A small helical binder for holo-[acyl-carrier-protein] synthase

A phenylalanine on one of the helices of holo-[acyl-carrier-protein] synthase offers its ring to the site explored here. It belongs to a mostly hydrophobic patch, bordered by charged side chains, a strand and a glycine-rich loop.

The target sequence is: MAIVGLGTDIAEIERVEKALARSGVAFAERILSVQEMETFVSLKQQGRFLAKRFAAKEAASKALGTGIAHGVSFQDFTIKNDDNGKPYLQLAGRAAELAHQMGVCHTHLSLSDERHYAVATVIFES

The starting binder, 63 residues long, is: MSAVEAALEAALERLRRVLRRLGPEYQYIVVYFEEQMEEAGEDEEEDLLDFMEFFIDYYAAQQ

Folding the sequences together gives this model.
């Protein structure tokens, strides 16, 4: 077992809230997968949800390294929650292909937030 | 070249400068936006510009 990718990202929640307010649903659609959009539309704290998702996907993009630019989209990543509410990362499309080529067998995601910031860390493990 | 296309090119150049400061591991973001600009129709260009401006702001705040 080896770590083959690592990424972290921190998002200022207010910055994401301002972008969402300015650009509306189109901004969210560029970041979220279809499945995540279904959750997003009913939430009270849409900006916070979006900030956590953006940070998670940027962290995942960094963990993929130089391969992400070749047809990978933000919609290739979906953050889900297990039965205990623990977030986990699901890869699809080109992102999944690249992760497979890197030898990724396990993905690990940790999200943390406070009043102003959200932090995400992604580890890809062979 | 339309005004919005010129704005996209200028924003992309600003994005390159911001990301160059952060390091080569961020260059995938430039390629991402280059691909989006190639695929965008005329009705998508303003939204793409807004998205790119967000990235510029987001990464300019990083050290």

All the structures and binding outcomes that follow are predictions made by computer, and none has been measured.

At the start, the binder's second helix lays Y28 and V31 against the target loop around A69, with Y32 beside target F74. Its third helix presents F51, F54, F55 and Y58 to the target's helices and strand. Both chains have an F54, the target's being the phenylalanine introduced above. Swaps always refer to the binder, and each variant is compared with the baseline, the best design up to that point.

We begin with Y58R. The tyrosine lies against target D9, A11, R15 and F54, and hydrogen bonds to D9 and the backbone of I10. Placed in the starting design, the swap favorably shifts predicted binding. The arginine keeps the backbone bond, still touches target R15 and F54, and forms a salt bridge with D9. Pairing a positive charge with that aspartate is the likely benefit, though contacts shift elsewhere too: binder Y28, V31 and Y32 gain contacts along the target loop, while Y26 leaves target K62 and Y59 loses its bond to target E58. Y58R joins the baseline.

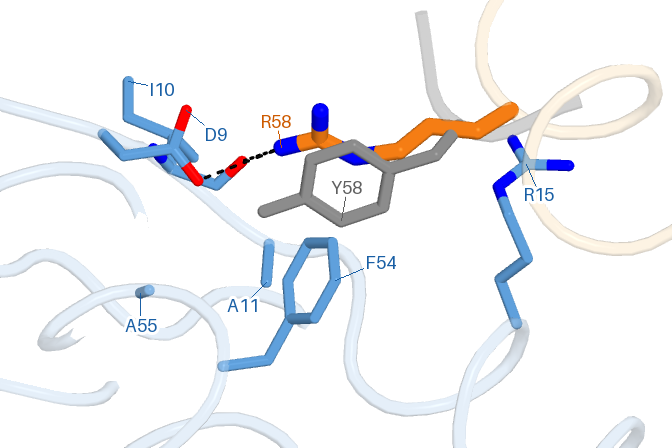
Y58R, with the old side chain in gray, the new one in orange, and target residues including D9, I10, R15 and F54 in blue. These views use one predicted model apiece and draw its polar contacts as dashes; a bond that most other predictions lack is treated as absent in the text.

Next comes Y32N+R58K. Binder Y32 touches target I68, A69 and F74, and R58 holds the salt bridge just described. This variant's predicted affinity is lower than the baseline's, so it is set aside. The asparagine no longer reaches target F74. The lysine keeps the bond to the I10 backbone and the contact with target F54, but loses D9 and R15. Arginine's broad guanidinium group can engage several partners at once, which a lysine amine may struggle to match here, but either swap could be responsible.

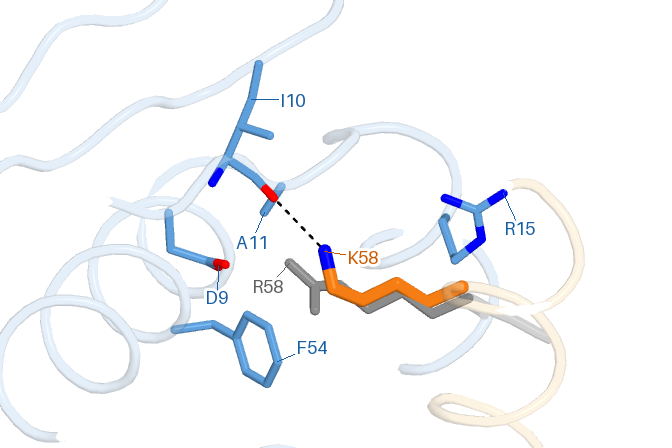
R58K beside target D9, I10, A11, R15 and F54.

E42P+D43E alters two acidic residues at the start of the binder's third helix, neither in lasting contact with the target. The model suggests that the pair leaves affinity about where it was, and the baseline stands. The new residues also stay clear of the target. Proline is often tolerated in a helix's first turn, which may be why it passes quietly.

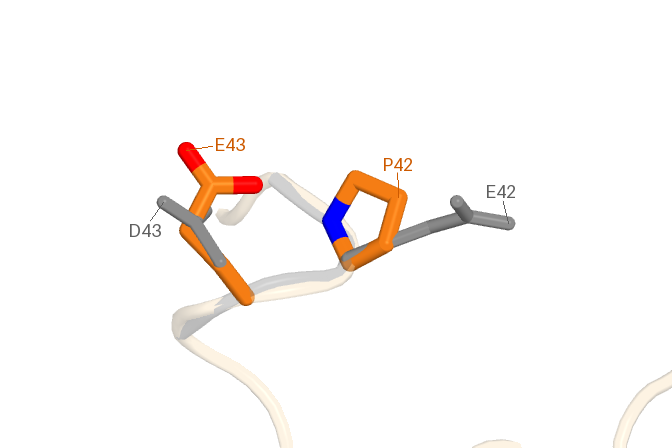
E42P+D43E, with no target residue near enough to draw.

F51Q replaces a ring that nestles among target F27, R30, I31 and F74. In the baseline, this swap shifts predicted binding sharply for the worse, and it is dropped. The model can no longer place the binder reliably, so there are no new contacts to read. Since this is a lone swap, the loss belongs to position 51. Probably a polar amide is a poor substitute for a large hydrophobic ring in such greasy surroundings.

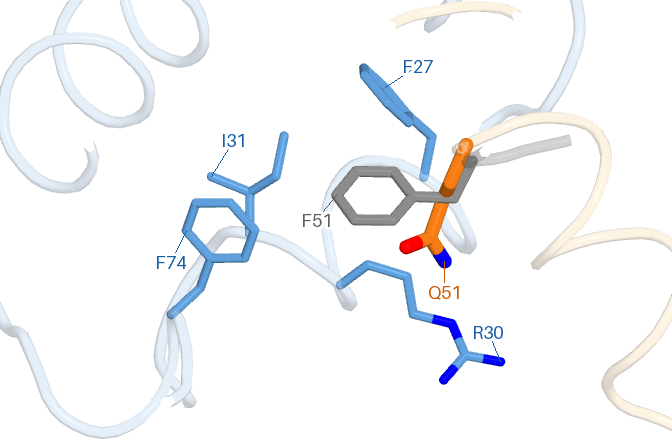
F51Q with target F27, R30, I31 and F74.

In E35A+F54A, the glutamate being replaced hydrogen bonds to the backbone of target H70, and the phenylalanine rests against target R15, V16, A19, F27 and F54. Computed affinity for this variant is far lower than for the baseline, which is retained. Again no dependable binding arrangement emerges. Cutting the ring back to a methyl group would leave a sizeable hydrophobic gap, but the hydrogen bond is removed at the same time, and the two effects cannot be separated.

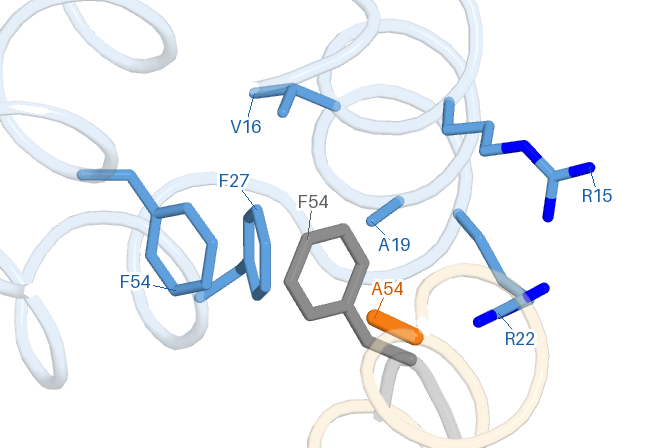
F54A with target R15, V16, A19, R22, F27 and F54.

Y32V+D50H changes the tyrosine beside target I68, A69 and F74, along with an aspartate that touches and hydrogen bonds to target S23. The model suggests that affinity stays roughly level, so neither swap is kept. The valine touches only A69, while the histidine bonds to target S23 and R22. Binder E53 gains a salt bridge to R22, but Y28 loses its hold on target E58 and I68, and R58 comes close to the like charge of target K62. Gains and losses may be cancelling. In this pairing, at least, position 32 can do without a ring.

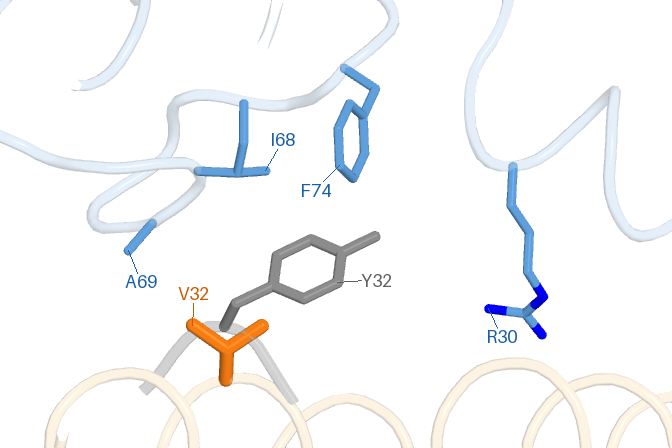
Y32V with target R30, I68, A69 and F74.

V31I adds a carbon to a side chain that leans on target A69 and H70. Introduced into the baseline, it leaves predicted binding essentially unchanged and is not adopted. The isoleucine meets the same residues, so the extra bulk apparently finds nothing further to grip.

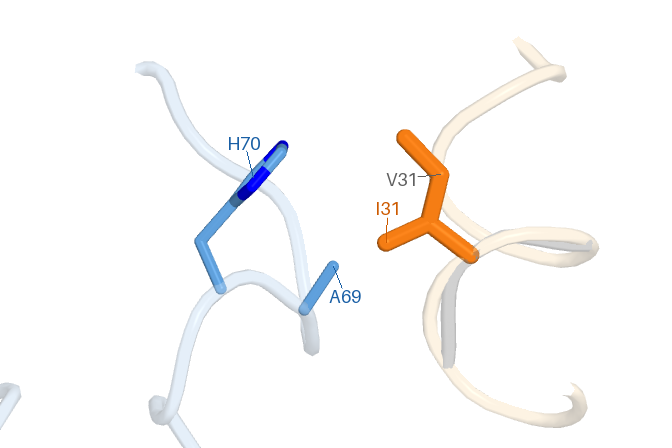
V31I beside target A69 and H70.

D47S+F55H replaces an aspartate that touches target A26 and a phenylalanine that lies against target F54 and F74. The variant has higher predicted affinity than the baseline, and both swaps are carried forward. The serine hydrogen bonds to target R30, and binder E44 gains a backbone hydrogen bond to that same arginine. The histidine stays against target F54 but gives up F74. Better anchoring of R30 could explain the gain, as could a more polar ring in the neighborhood of target E58. Neither swap is tested alone.

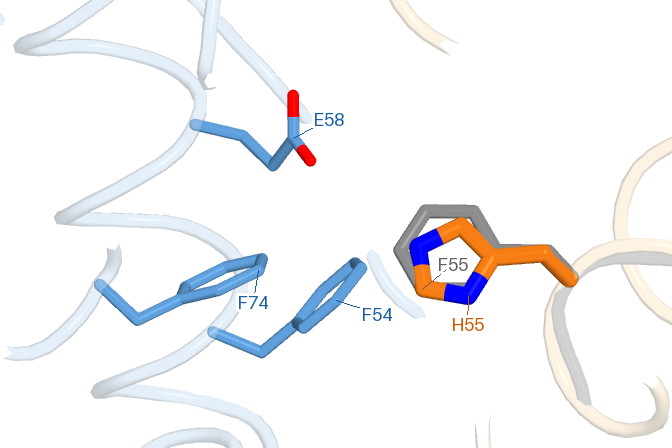
F55H with target F54, E58 and F74.

F51L returns to the ring among target F27, R30, I31 and F74. The model suggests that this swap leaves affinity lower than before, so the phenylalanine stays. Leucine keeps R30 and I31 but loses both aromatic partners, and binder Y28 slips from target I68. The drop is milder than with glutamine, although the baselines differ. Together the two results suggest that hydrophobicity does part of the job, and that the ring's size and shape add to it.

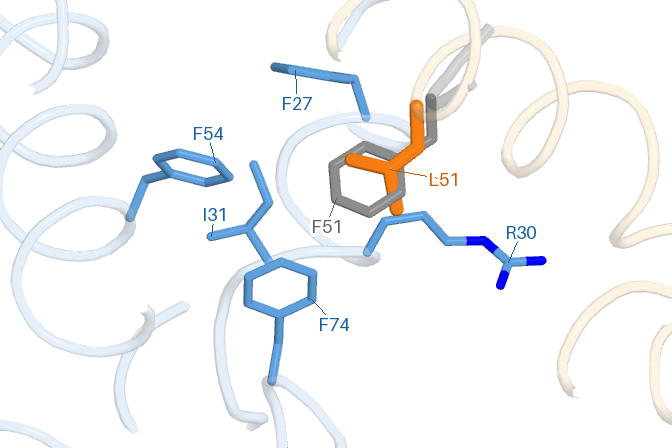
F51L with target F27, R30, I31, F54 and F74.

V31I+M52I combines the swap beside target A69 and H70 with one at a methionine that has no regular partner on the target. Added to the baseline, the pair leaves modelled binding much as it was and is not retained. Binder I31 reproduces the valine's contacts and I52 makes none that last, consistent with an interface that has hardly changed.

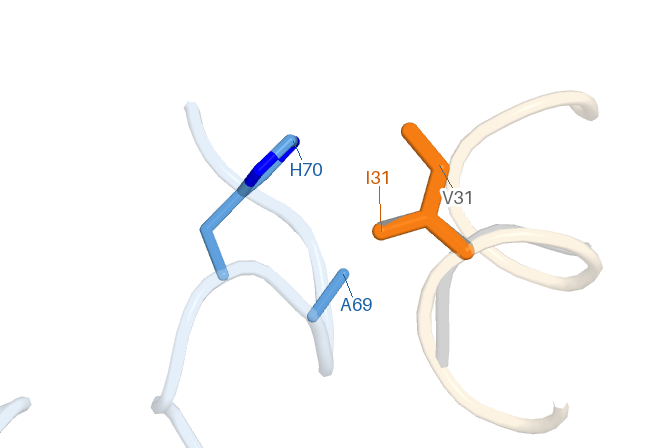
V31I, from the pair with M52I, next to target A69 and H70.

V30Y puts a large aromatic side chain in place of a binder valine that does not engage the target. Predicted affinity for this variant is similar to the baseline's, and the valine remains. The tyrosine finds no partner either. Being next in sequence to an interface residue counts for little in a helix, where each step turns the side chain about a hundred degrees.

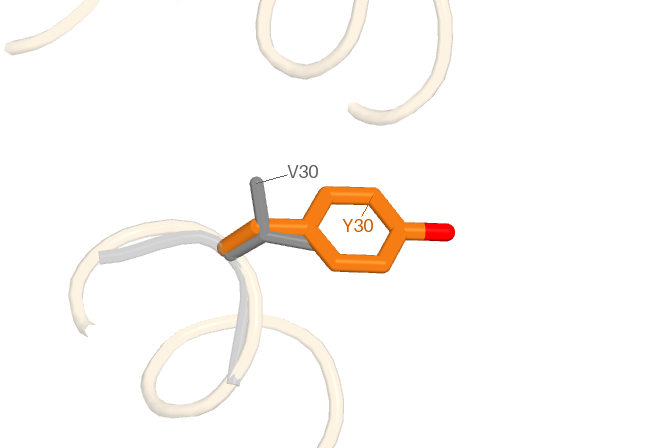
V30Y, with no target residue close enough to show.

E35Q+F54L revisits the glutamate bonded to the target H70 backbone and the ring against target R15, V16, A19, F27 and F54. The model suggests that affinity ends up far lower than before, and the pair is discarded. The glutamine loses the bond, and the leucine no longer reaches A19 or F27. Binder Y28 also loses its bond to target E58, and V31 and Y32 leave A69. A new salt bridge from binder D50 to target R22 evidently does not compensate. Even conservative swaps are costly in this pair, though we still cannot divide the cost between positions 35 and 54.

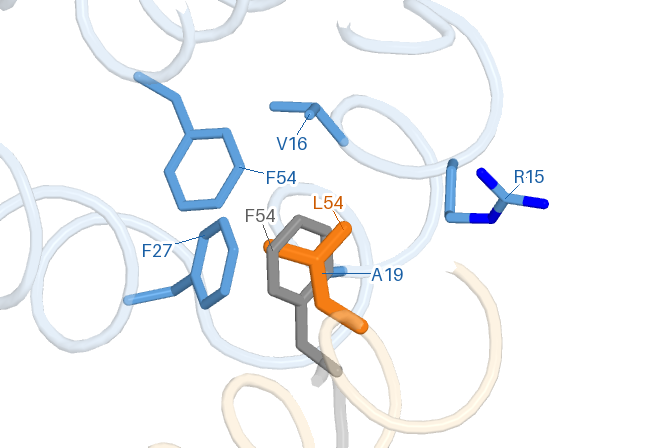
F54L with target R15, V16, A19, F27 and F54.

Y32Q+H55Q replaces the tyrosine touching target I68, A69 and F74 and the histidine touching target F54. Placed in the baseline, these swaps shift predicted binding very unfavorably, and neither is kept. Binder Q32 touches target G67 and A69, while Q55 stays against target F54 and gains a hydrogen bond to E58. Meanwhile, binder Y28 loses E58, I68 and A69. Perhaps Q55 competes with Y28 for the glutamate, or a polar residue at 32 unsettles the loop contacts. A new hydrogen bond is no guarantee of a net gain.

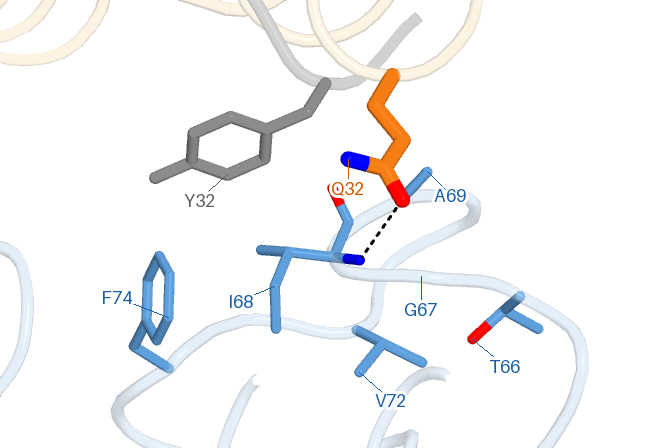
Y32Q with target T66, G67, I68, A69, V72 and F74.

F51Y+F54K changes the ring between target F27, R30, I31 and F74 together with the ring beside target R15, V16, A19, F27 and F54. The variant's computed affinity falls far below that of the baseline, which stays in place. The model finds no trustworthy way to seat this binder. The tyrosine would bring a hydroxyl into a hydrophobic pocket, and the lysine would put a positive charge on a greasy surface near target R15. Either could be damaging.

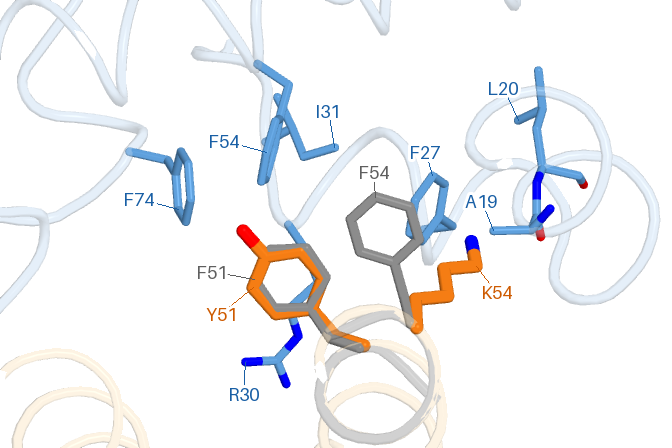
F51Y+F54K laid onto the baseline's pose, with target A19, L20, F27, R30, I31, F54 and F74.

E53K+D57E alters a glutamate with no persistent target contact and an aspartate that forms a salt bridge with target R15. The model suggests that affinity remains about the same, so the baseline is unchanged. The lysine stays unengaged, while binder E57 pairs with target R22 in place of R15. Trading one arginine for another plausibly comes out even.

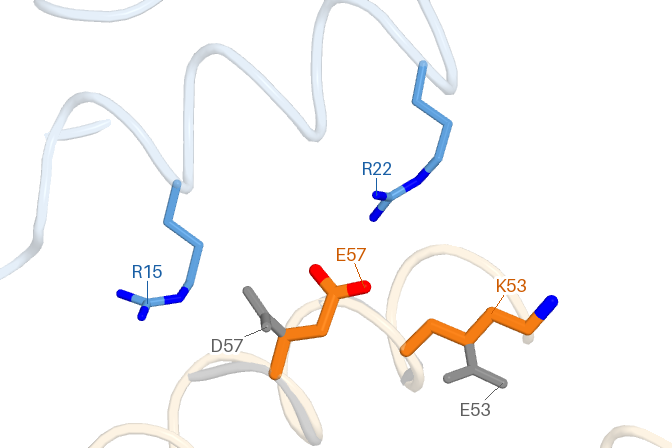
E53K+D57E with target R15 and R22.

V31I now appears alone again, at the valine beside target A69 and H70. In the current baseline, it leaves predicted binding about where it was and is passed over. The contacts once more match the valine's, suggesting that either branched side chain serves this loop.

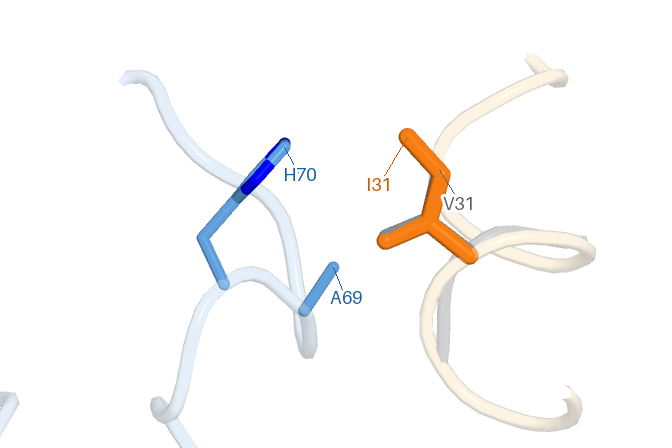
V31I against target A69 and H70.

I29V+E45L changes one residue in the binder's second helix and one in its third, neither in sustained contact with the target. This variant's predicted affinity is higher than the baseline's, and both swaps are kept. Neither new residue engages the target, and binder R58 even loses its contact with target R15. The contacts do not explain the gain.

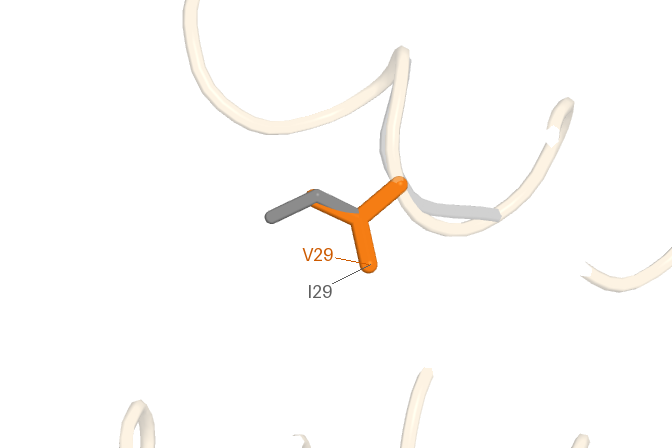
I29V, with no target residue within drawing distance.

The best design overall is therefore Y58R+D47S+F55H+I29V+E45L. It is predicted to bind far better than the starting design, and the model is confident of its interface.

Its sequence is: MSAVEAALEAALERLRRVLRRLGPEYQYVVVYFEEQMEEAGEDELESLLDFMEFHIDRYAAQQ

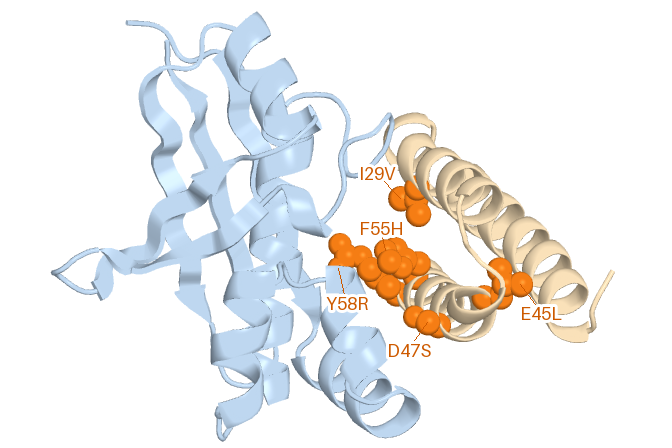
The whole final complex, with the target in pale blue, the binder in pale orange and the side chains that differ from the start as orange spheres.

For this target, the predictions favor a hydrophobic center with well-placed polar partners around it. The clearest preference is for phenylalanine at binder position 51, reaching target F27 and F74, where leucine and especially glutamine fare worse. They also favor keeping binder F54 against the patch around target V16, A19, F27 and F54, and E35 at the H70 backbone, although these are only tested alongside other swaps. Small, polar or charged replacements for the two phenylalanines are best avoided.

Around that center, the predictions favor arginine at binder 58 for target D9 and the I10 backbone, and the combination of serine at 47, bonded to target R30, with histidine at 55. Along the target loop, they support keeping binder Y28 in touch with I68, A69 and nearby E58, valine or isoleucine at 31, and tyrosine at 32, where both amide-bearing variants lose ground in their pairings. An acidic residue at binder 57 can meet either target R15 or R22. Extra bulk at binder 30 or 31 brings no predicted benefit, and a new polar contact deserves suspicion when it comes at the expense of the central rings or the grip on the loop.